# Reading a Two-Helix Binder Against a Helix-Turn-Helix Regulator

An arginine sits among methionines and phenylalanines on this target, a positive charge in mostly greasy surroundings. Any binder covering it must satisfy both characters at once. The target is an HTH-type transcriptional regulator from Bacteroidota, possibly only one domain of it; proteins of this family typically bind DNA.

Target sequence: MTDQKQIAYLERVGRMWEEVGLTFIGGKILGYLLICGKPSVSFQELVDELRVSKASVSNNIKALTGIRFIKMTKPEGSRKSYYKPNNINMADLMQERTALFDLYADVMDEGLSHLSNQDSDAAKFMTETRDFYRWMKAKMPQLLEEYRSSKNQ

The binder is a 72-residue minibinder that meets the target with two helices.

Starting binder sequence: GKDLKEELREFLDQFKRFVKLMAKLIREIAKDSSSSSSPRFIRILQKALDNFKTFSAYFAFLIESLDDDDHH

In silico complex, binder last:
Amino acid sequence: MTDQKQIAYLERVGRMWEEVGLTFIGGKILGYLLICGKPSVSFQELVDELRVSKASVSNNIKALTGIRFIKMTKPEGSRKSYYKPNNINMADLMQERTALFDLYADVMDEGLSHLSNQDSDAAKFMTETRDFYRWMKAKMPQLLEEYRSSKNQ
Amino acid sequence: GKDLKEELREFLDQFKRFVKLMAKLIREIAKDSSSSSSPRFIRILQKALDNFKTFSAYFAFLIESLDDDDHH
């Protein structure tokens, strides 16, 4: 059903997902939804077209929905759940999610305050992680504005 | 354009580096049975790891949106 160019694209998105520490199948699901030519796709179609288990599809749909790359919808007249790419501006989503950076930095600070050995590997990792979250929180708005400006040309 | 793509790649690389560091930290804490790290703290570290992976995916997508030459 899917032609060779489509298969290659799904594998490319799958490999990209793996490269960033996510699942190959999650990437293939996203890729399929992006190129399948349908407004939304049923759970069973994902199982059938990708030839993966129902459990794998379910787990990966949950993960993709949680990071807001896809969303569930119910087409008129259907009781079944369908899935589609999330039509959200990616820069806006990223900016929204930077609110979590302060939370995680605060957690690292709390963890550090309970350590007796500030020279331990754990203390060094927590410090480095805290500082990275703080730094990125400060840098993200300007970076995303540069991206938005590049797309408005 | 070109400078922005390189800047986005730099941020992606930093997030990917922290994916590795956080995963290593979680494994070391979980492996050390003499350390009484609470299950809640380990769960929060896992959420931070997931956050790093998520942002890696976000940056990868931004980079792809700027790179039209890879696939004709």

The arginine is target R97, with F69, M90, M94 and F101 close by. Every structure and every verdict below was computed; none was measured at the bench. Each candidate carried one or more changes and was compared with the running best, which at first was the starting design.

## Helix 2 from Y104 to R97

The first candidate was L45F + K47I + A48S, all on binder helix 2. L45 made only slight contact with target M108, K47 lay against Y104, and A48 touched Y104 while its backbone hydrogen-bonded to Y133. This candidate came out behind in the prediction, so the running best stayed as it was. F45 reached F125 and M126, and S48 hydrogen-bonded to Y133, but I47 had no lasting partner and S48 no longer met Y104. With contacts both won and lost, the model does not show which change was costly.

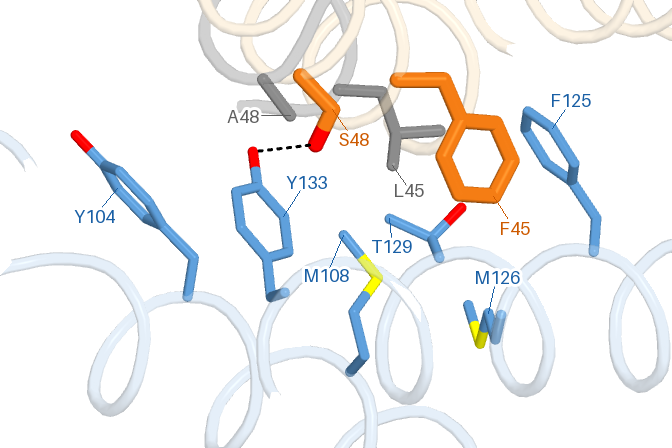
A48S and L45F on the binder, old side chains gray and new ones orange, with target residues Y104, M108, F125, M126, T129 and Y133 in blue. In every panel, a dashed line is a polar contact in that particular model; the text follows the consensus of the predictions, so the two can differ.

The second candidate, F55M + A57V, changed two helix 2 positions. F55 was surrounded by target M94, R97, T98, F101 and M140; A57 sat against W17 and F69. The pair was disfavored by the calculation, and the running best was kept. M55 held M94, R97 and F101 but lost T98 and M140, while V57 kept both of its partners. Nearby, binder Y58 lost its hydrogen bond to R97, which may be part of the cost.

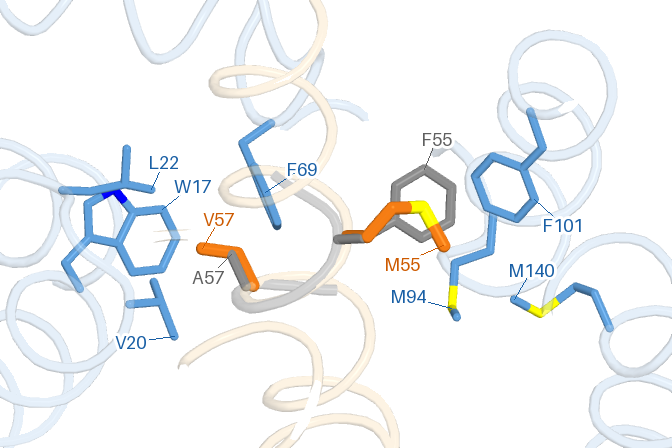
F55M and A57V on the binder, with target residues W17, V20, L22, F69, M94, F101 and M140.

The third candidate was L4V + E7D + F55V. On helix 1, L4 touched target E146 and Y147, and E7 lay against L143 with its negative charge uncomfortably near E146. F55 had the same partners as before. This candidate was expected to be a weaker binder than the running best, which did not change. V4 kept its contacts, D7 lost L143 but stayed near E146, and V55 kept only M94, R97 and F101. Y58 again lost its hydrogen bond to R97, a plausible contributor, though the three changes cannot be separated.

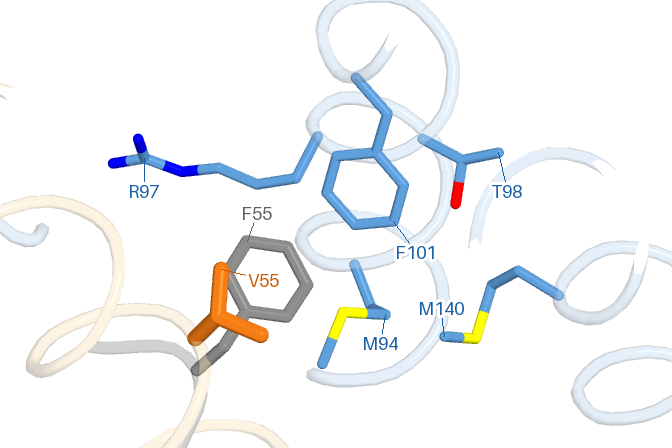
F55V on the binder, with target residues M94, R97, T98, F101 and M140.

## Both helices, from E128 to W135

The fourth candidate was R17Y + F41I + T54I. R17, on helix 1, formed a salt bridge with target E128. On helix 2, F41 covered G111 and M126, and T54 touched I67. The combination was predicted to be severely damaging, and the running best stood. Y17 had only a faint contact with E128, I41 lost G111 and kept little of M126, and I54 still met I67. Isoleucine is smaller than phenylalanine and not aromatic, so thinner cover at position 41 may have contributed.

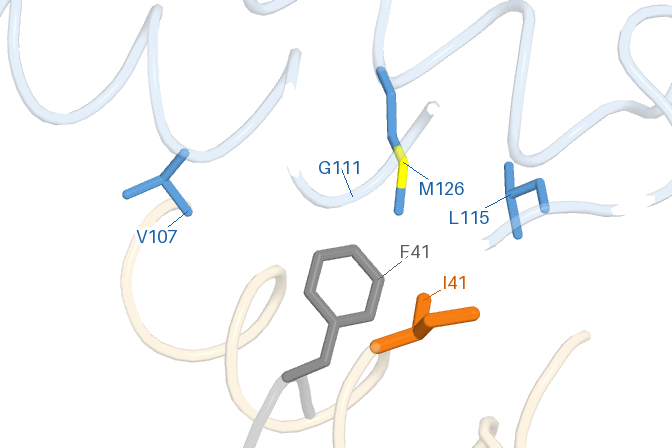
F41I on the binder, with target residues V107, G111, L115 and M126.

The fifth candidate, N51M + F52M + S65E, stayed on helix 2. N51 touched Y104 and Y133 and hydrogen-bonded to Y133. F52 lay against T129, F132 and Y133. S65 hydrogen-bonded to Y147, and its backbone did the same to K151. In the prediction this candidate fell far behind the running best, which was retained. M51 added L100 and F101 but lost the hydrogen bond, M52 lost F132, and E65 kept only the bond to Y147. Losing F132 may have hurt, but the contacts do not account for so large a drop.

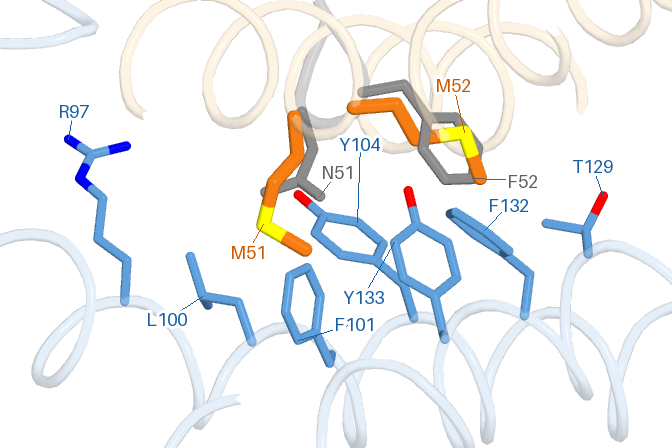
N51M and F52M on the binder, with target residues R97, L100, F101, Y104, T129, F132 and Y133.

The sixth candidate, F11L + F52M, put one change on each helix. F11 touched target W135, M136 and L143; F52 had the partners just described. Binding was predicted to diminish, so neither change was carried forward. L11 lost L143, and M52 kept only Y133. Elsewhere, E7 gained a salt bridge with K139, while Y58 and N51 lost their hydrogen bonds to R97 and Y133. The reduced hydrophobic contact at both changed positions is a reasonable suspect.

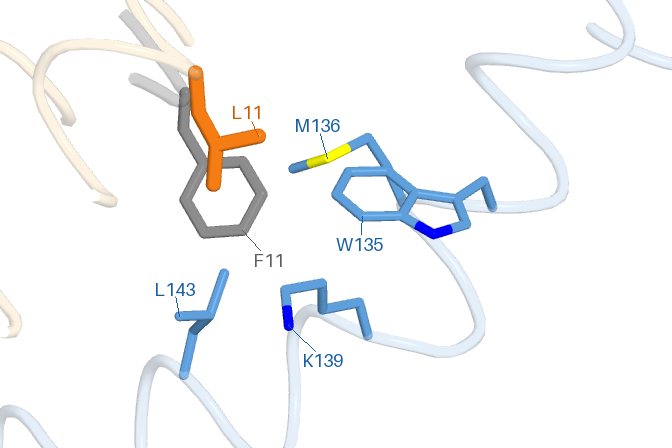
F11L on the binder, with target residues W135, M136, K139 and L143.

The seventh candidate was Q14M + F18K + L25F, all on helix 1. Q14 touched target F132, F18 lay against E128, T129 and F132, and L25 met A122 and F125. This candidate was favored by the calculation and became the running best, carrying M14, K18 and F25 forward. M14 touched W135 as well as F132, and F25 added M126. K18 kept only F132, and R17 lost its salt bridge with E128. The gain probably owes something to the wider hydrophobic contact at 14 and 25, but no single change was isolated.

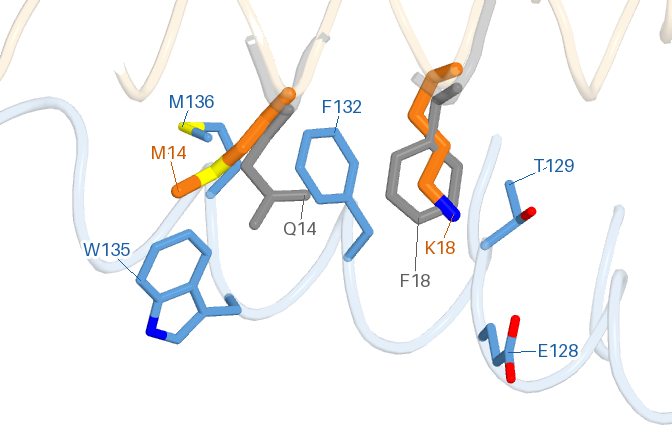
F18K and Q14M on the binder, with target residues E128, T129, F132, W135 and M136.

## The surroundings of R97

The eighth candidate, F52L + Y58E, was built on that new running best. F52 now touched target F132 and Y133. Y58 lay among F69, M90, L93, M94 and R97, hydrogen-bonded to R97, and its side chain also hydrogen-bonded to the backbone of I67. The candidate came out ahead in the prediction, and L52 and E58 joined the running best. L52 kept both of its partners. E58 gave up L93 and the bond to I67 but formed a salt bridge with R97. Opposite charges attract, so that exchange probably helped, although F52L was present too.

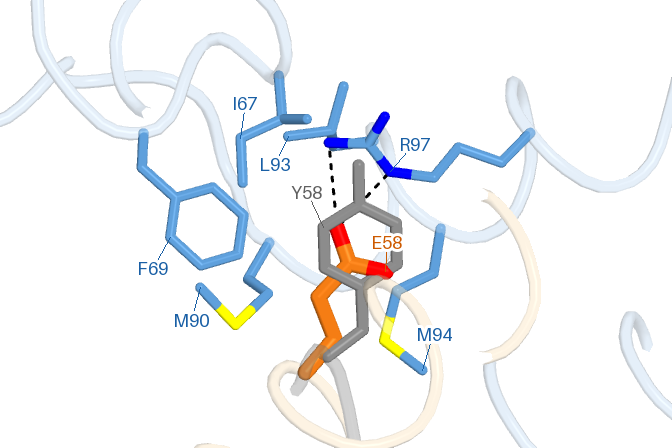
Y58E on the binder, with target residues I67, F69, M90, L93, M94 and R97.

## The Y147 end and M140

The ninth candidate was L8Y + L62E + L66M. L8, on helix 1, touched target L143. On helix 2, L62 lay against M90, M94 and Y147, and L66 against Y147. Together the changes were predicted to be damaging, and the running best was unchanged. Y8 added Y147 and a hydrogen bond to the backbone of L143, and M66 kept its contact. E62 hydrogen-bonded to Y147 but lost M90. A charged side chain beside M94 is a likely burden, though the candidate does not isolate it.

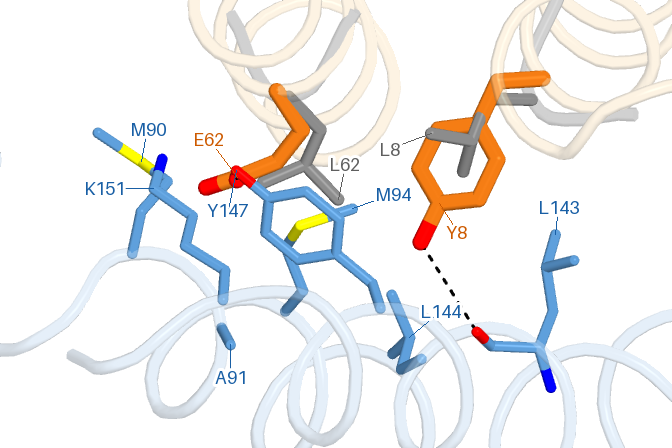
L62E and L8Y on the binder, with target residues M90, A91, M94, L143, L144, Y147 and K151.

The tenth candidate was L21Q + F59L. L21, on helix 1, touched target F125, and F59, on helix 2, touched M94, M140 and L143. The pair was predicted to be tolerated, level with the running best, which was kept. Q21 still met F125, while L59 kept only M94. F11 gained M140 and M14 gained M136, which may have offset the loss.

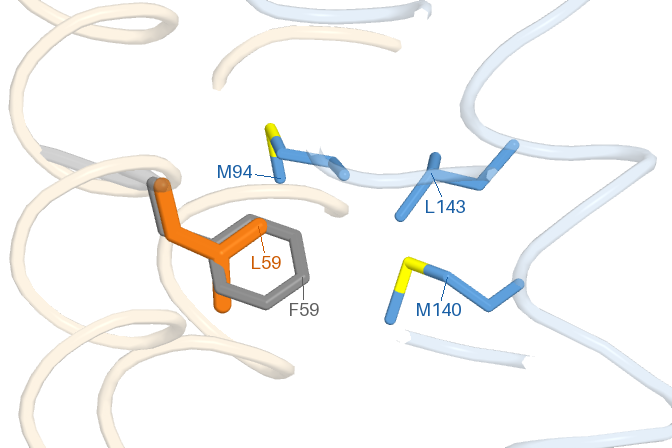
F59L on the binder, with target residues M94, M140 and L143.

## F55 and its neighbors

The eleventh candidate, K47I + F55M, returned to two helix 2 positions. K47 now had only a slight contact with target Y104, and F55 still met M94, R97, T98, F101 and M140. The calculation put this candidate on a par with the running best, so nothing was carried forward. I47 made firmer contact with Y104, and M55 kept M94, R97 and F101. Methionine is also hydrophobic, which may be why it was acceptable here.

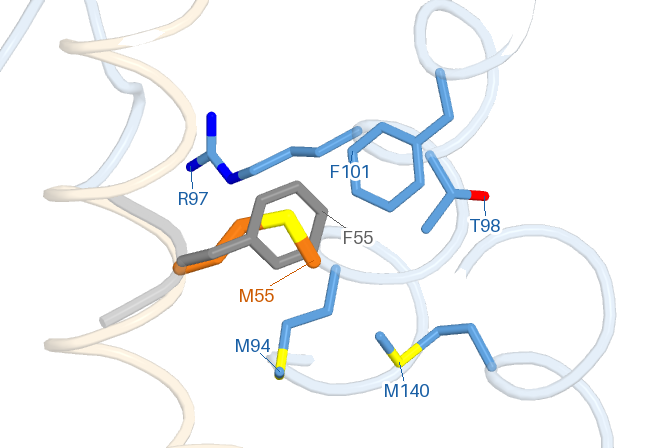
F55M on the binder, with target residues M94, R97, T98, F101 and M140.

The twelfth candidate was F55M + A57V, the second candidate's pair on the newer background. A57 again touched W17 and F69, and F55 was as before. This time the prediction was neutral, and the running best remained. V57 added M16 and L22, while M55 lost T98 and M140. The salt bridge from E58 to R97 stayed in place, which may explain why the pair cost less here.

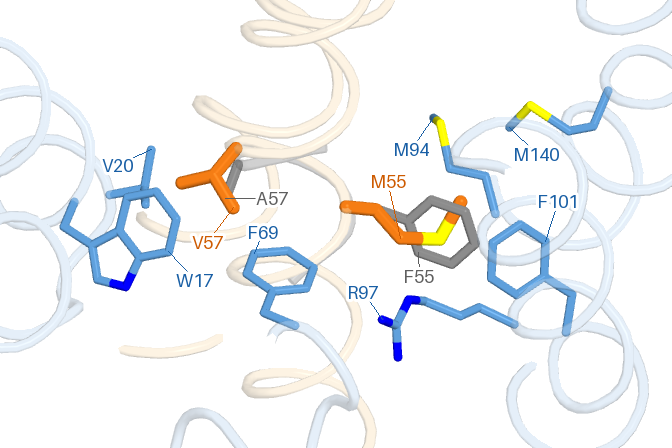
F55M and A57V on the binder, with target residues W17, V20, F69, M94, R97, F101 and M140.

The thirteenth candidate, F55M + A57V + F59L, added the smaller residue at 59, where F59 touched M94, M140 and L143. It too was expected to bind about as well as the running best, which did not change. M55 and L59 both gave up M140, and V57 kept W17 and F69. F11 picked up M140, perhaps making up part of the difference.

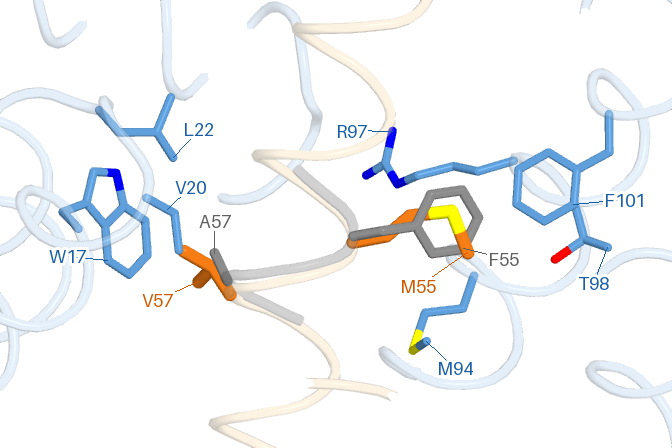
F55M and A57V on the binder, with target residues W17, V20, L22, M94, R97, T98 and F101.

The fourteenth candidate was M22I + F55M. M22, on helix 1, touched target F125, and F55 had its usual partners. No real difference was predicted, and the running best was kept. I22 held F125, and M55 once more kept M94, R97 and F101. Isoleucine and methionine are both hydrophobic, which fits the even result.

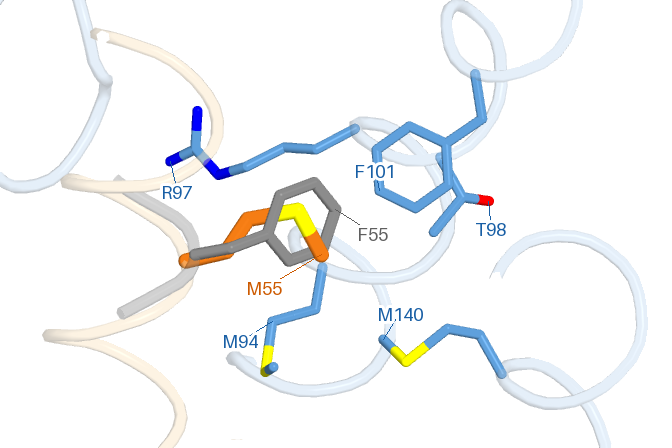
F55M on the binder, with target residues M94, R97, T98, F101 and M140.

The fifteenth candidate was L8F + L21Q + F55M. L8 touched target L143, L21 touched F125, and F55 was unchanged from before. The trio was predicted to be tolerated without an advantage, so the running best stood. F8 added Y147, but L4 lost that same residue. Q21 kept F125, and M55 behaved as it had earlier. Contacts were traded rather than clearly gained.

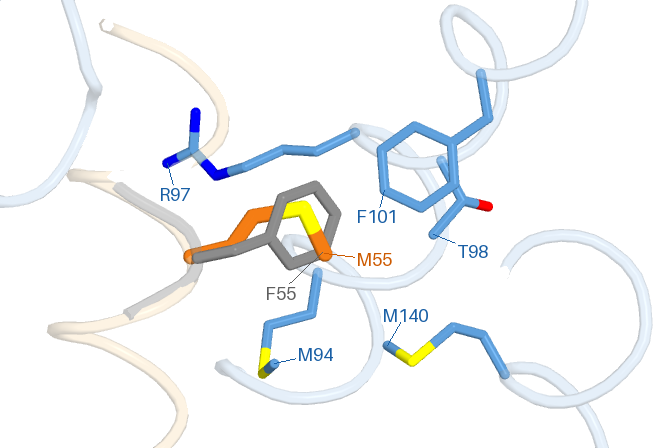
F55M on the binder, with target residues M94, R97, T98, F101 and M140.

## The E146 edge

The sixteenth candidate was E7D + S37R. E7, on helix 1, touched target L143 and sat near the like-charged E146; S37, in the loop, had no lasting contact. The prediction was again even, and neither change was adopted. D7 lost L143 and remained near E146, and R37 found no partner. Aspartate keeps the negative charge, so the mismatch with E146 was not relieved.

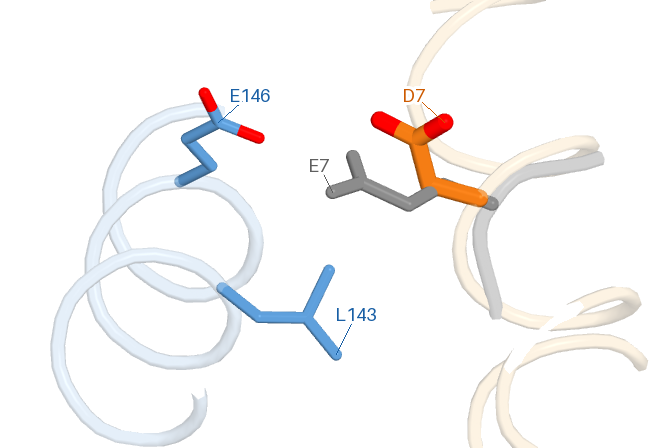
E7D on the binder, with target residues L143 and E146.

The overall best was therefore the eighth candidate, which carried Q14M, F18K, L25F, F52L and Y58E. It was predicted to be a far stronger binder than the starting design.

Final binder sequence: GKDLKEELREFLDMFKRKVKLMAKFIREIAKDSSSSSSPRFIRILQKALDNLKTFSAEFAFLIESLDDDDHH

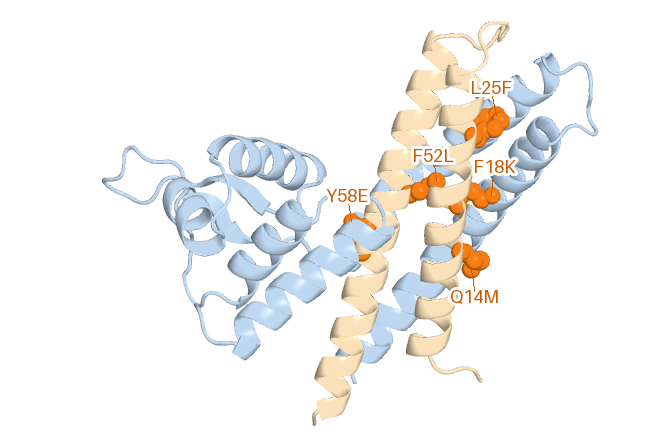
The whole final complex, target pale blue and binder pale orange, with the side chains that differ from the start shown as orange spheres.

## What this target wants from a binder

The predictions favor a broad hydrophobic face with charges placed where the target can answer them. Position 58 faces R97 among greasy residues, and glutamate there was part of a clear predicted gain. Position 55 wants a large hydrophobic side chain: phenylalanine stayed in place, methionine was tolerated on the later background, and valine appeared only in a losing combination.

At 52, leucine kept contact with F132 and Y133 and was part of a gain, whereas methionine lost F132 and appeared only in losing combinations. Methionine at 14 and phenylalanine at 25 suit the hydrophobic surface from F125 to W135, and lysine at 18 was accepted beside them; all three arrived together, so their shares are unknown. Positions 11, 41 and 62 are best kept hydrophobic, since the smaller residues at 11 and 41 and the glutamate at 62 all came with predicted losses, though never alone. Positions 21, 22 and 59 looked more forgiving.

Several polar contacts were never tested by a change, so their value is inferred from the model alone: K16 with E19, E64 with R12, D69 with K151, and K53 with the backbone of G21. Keeping them is the cautious choice. What the predictions advise against is thinning the hydrophobic cover near F132, placing a charge beside M94 without a partner, and counting on any new contact to pay for those it replaces.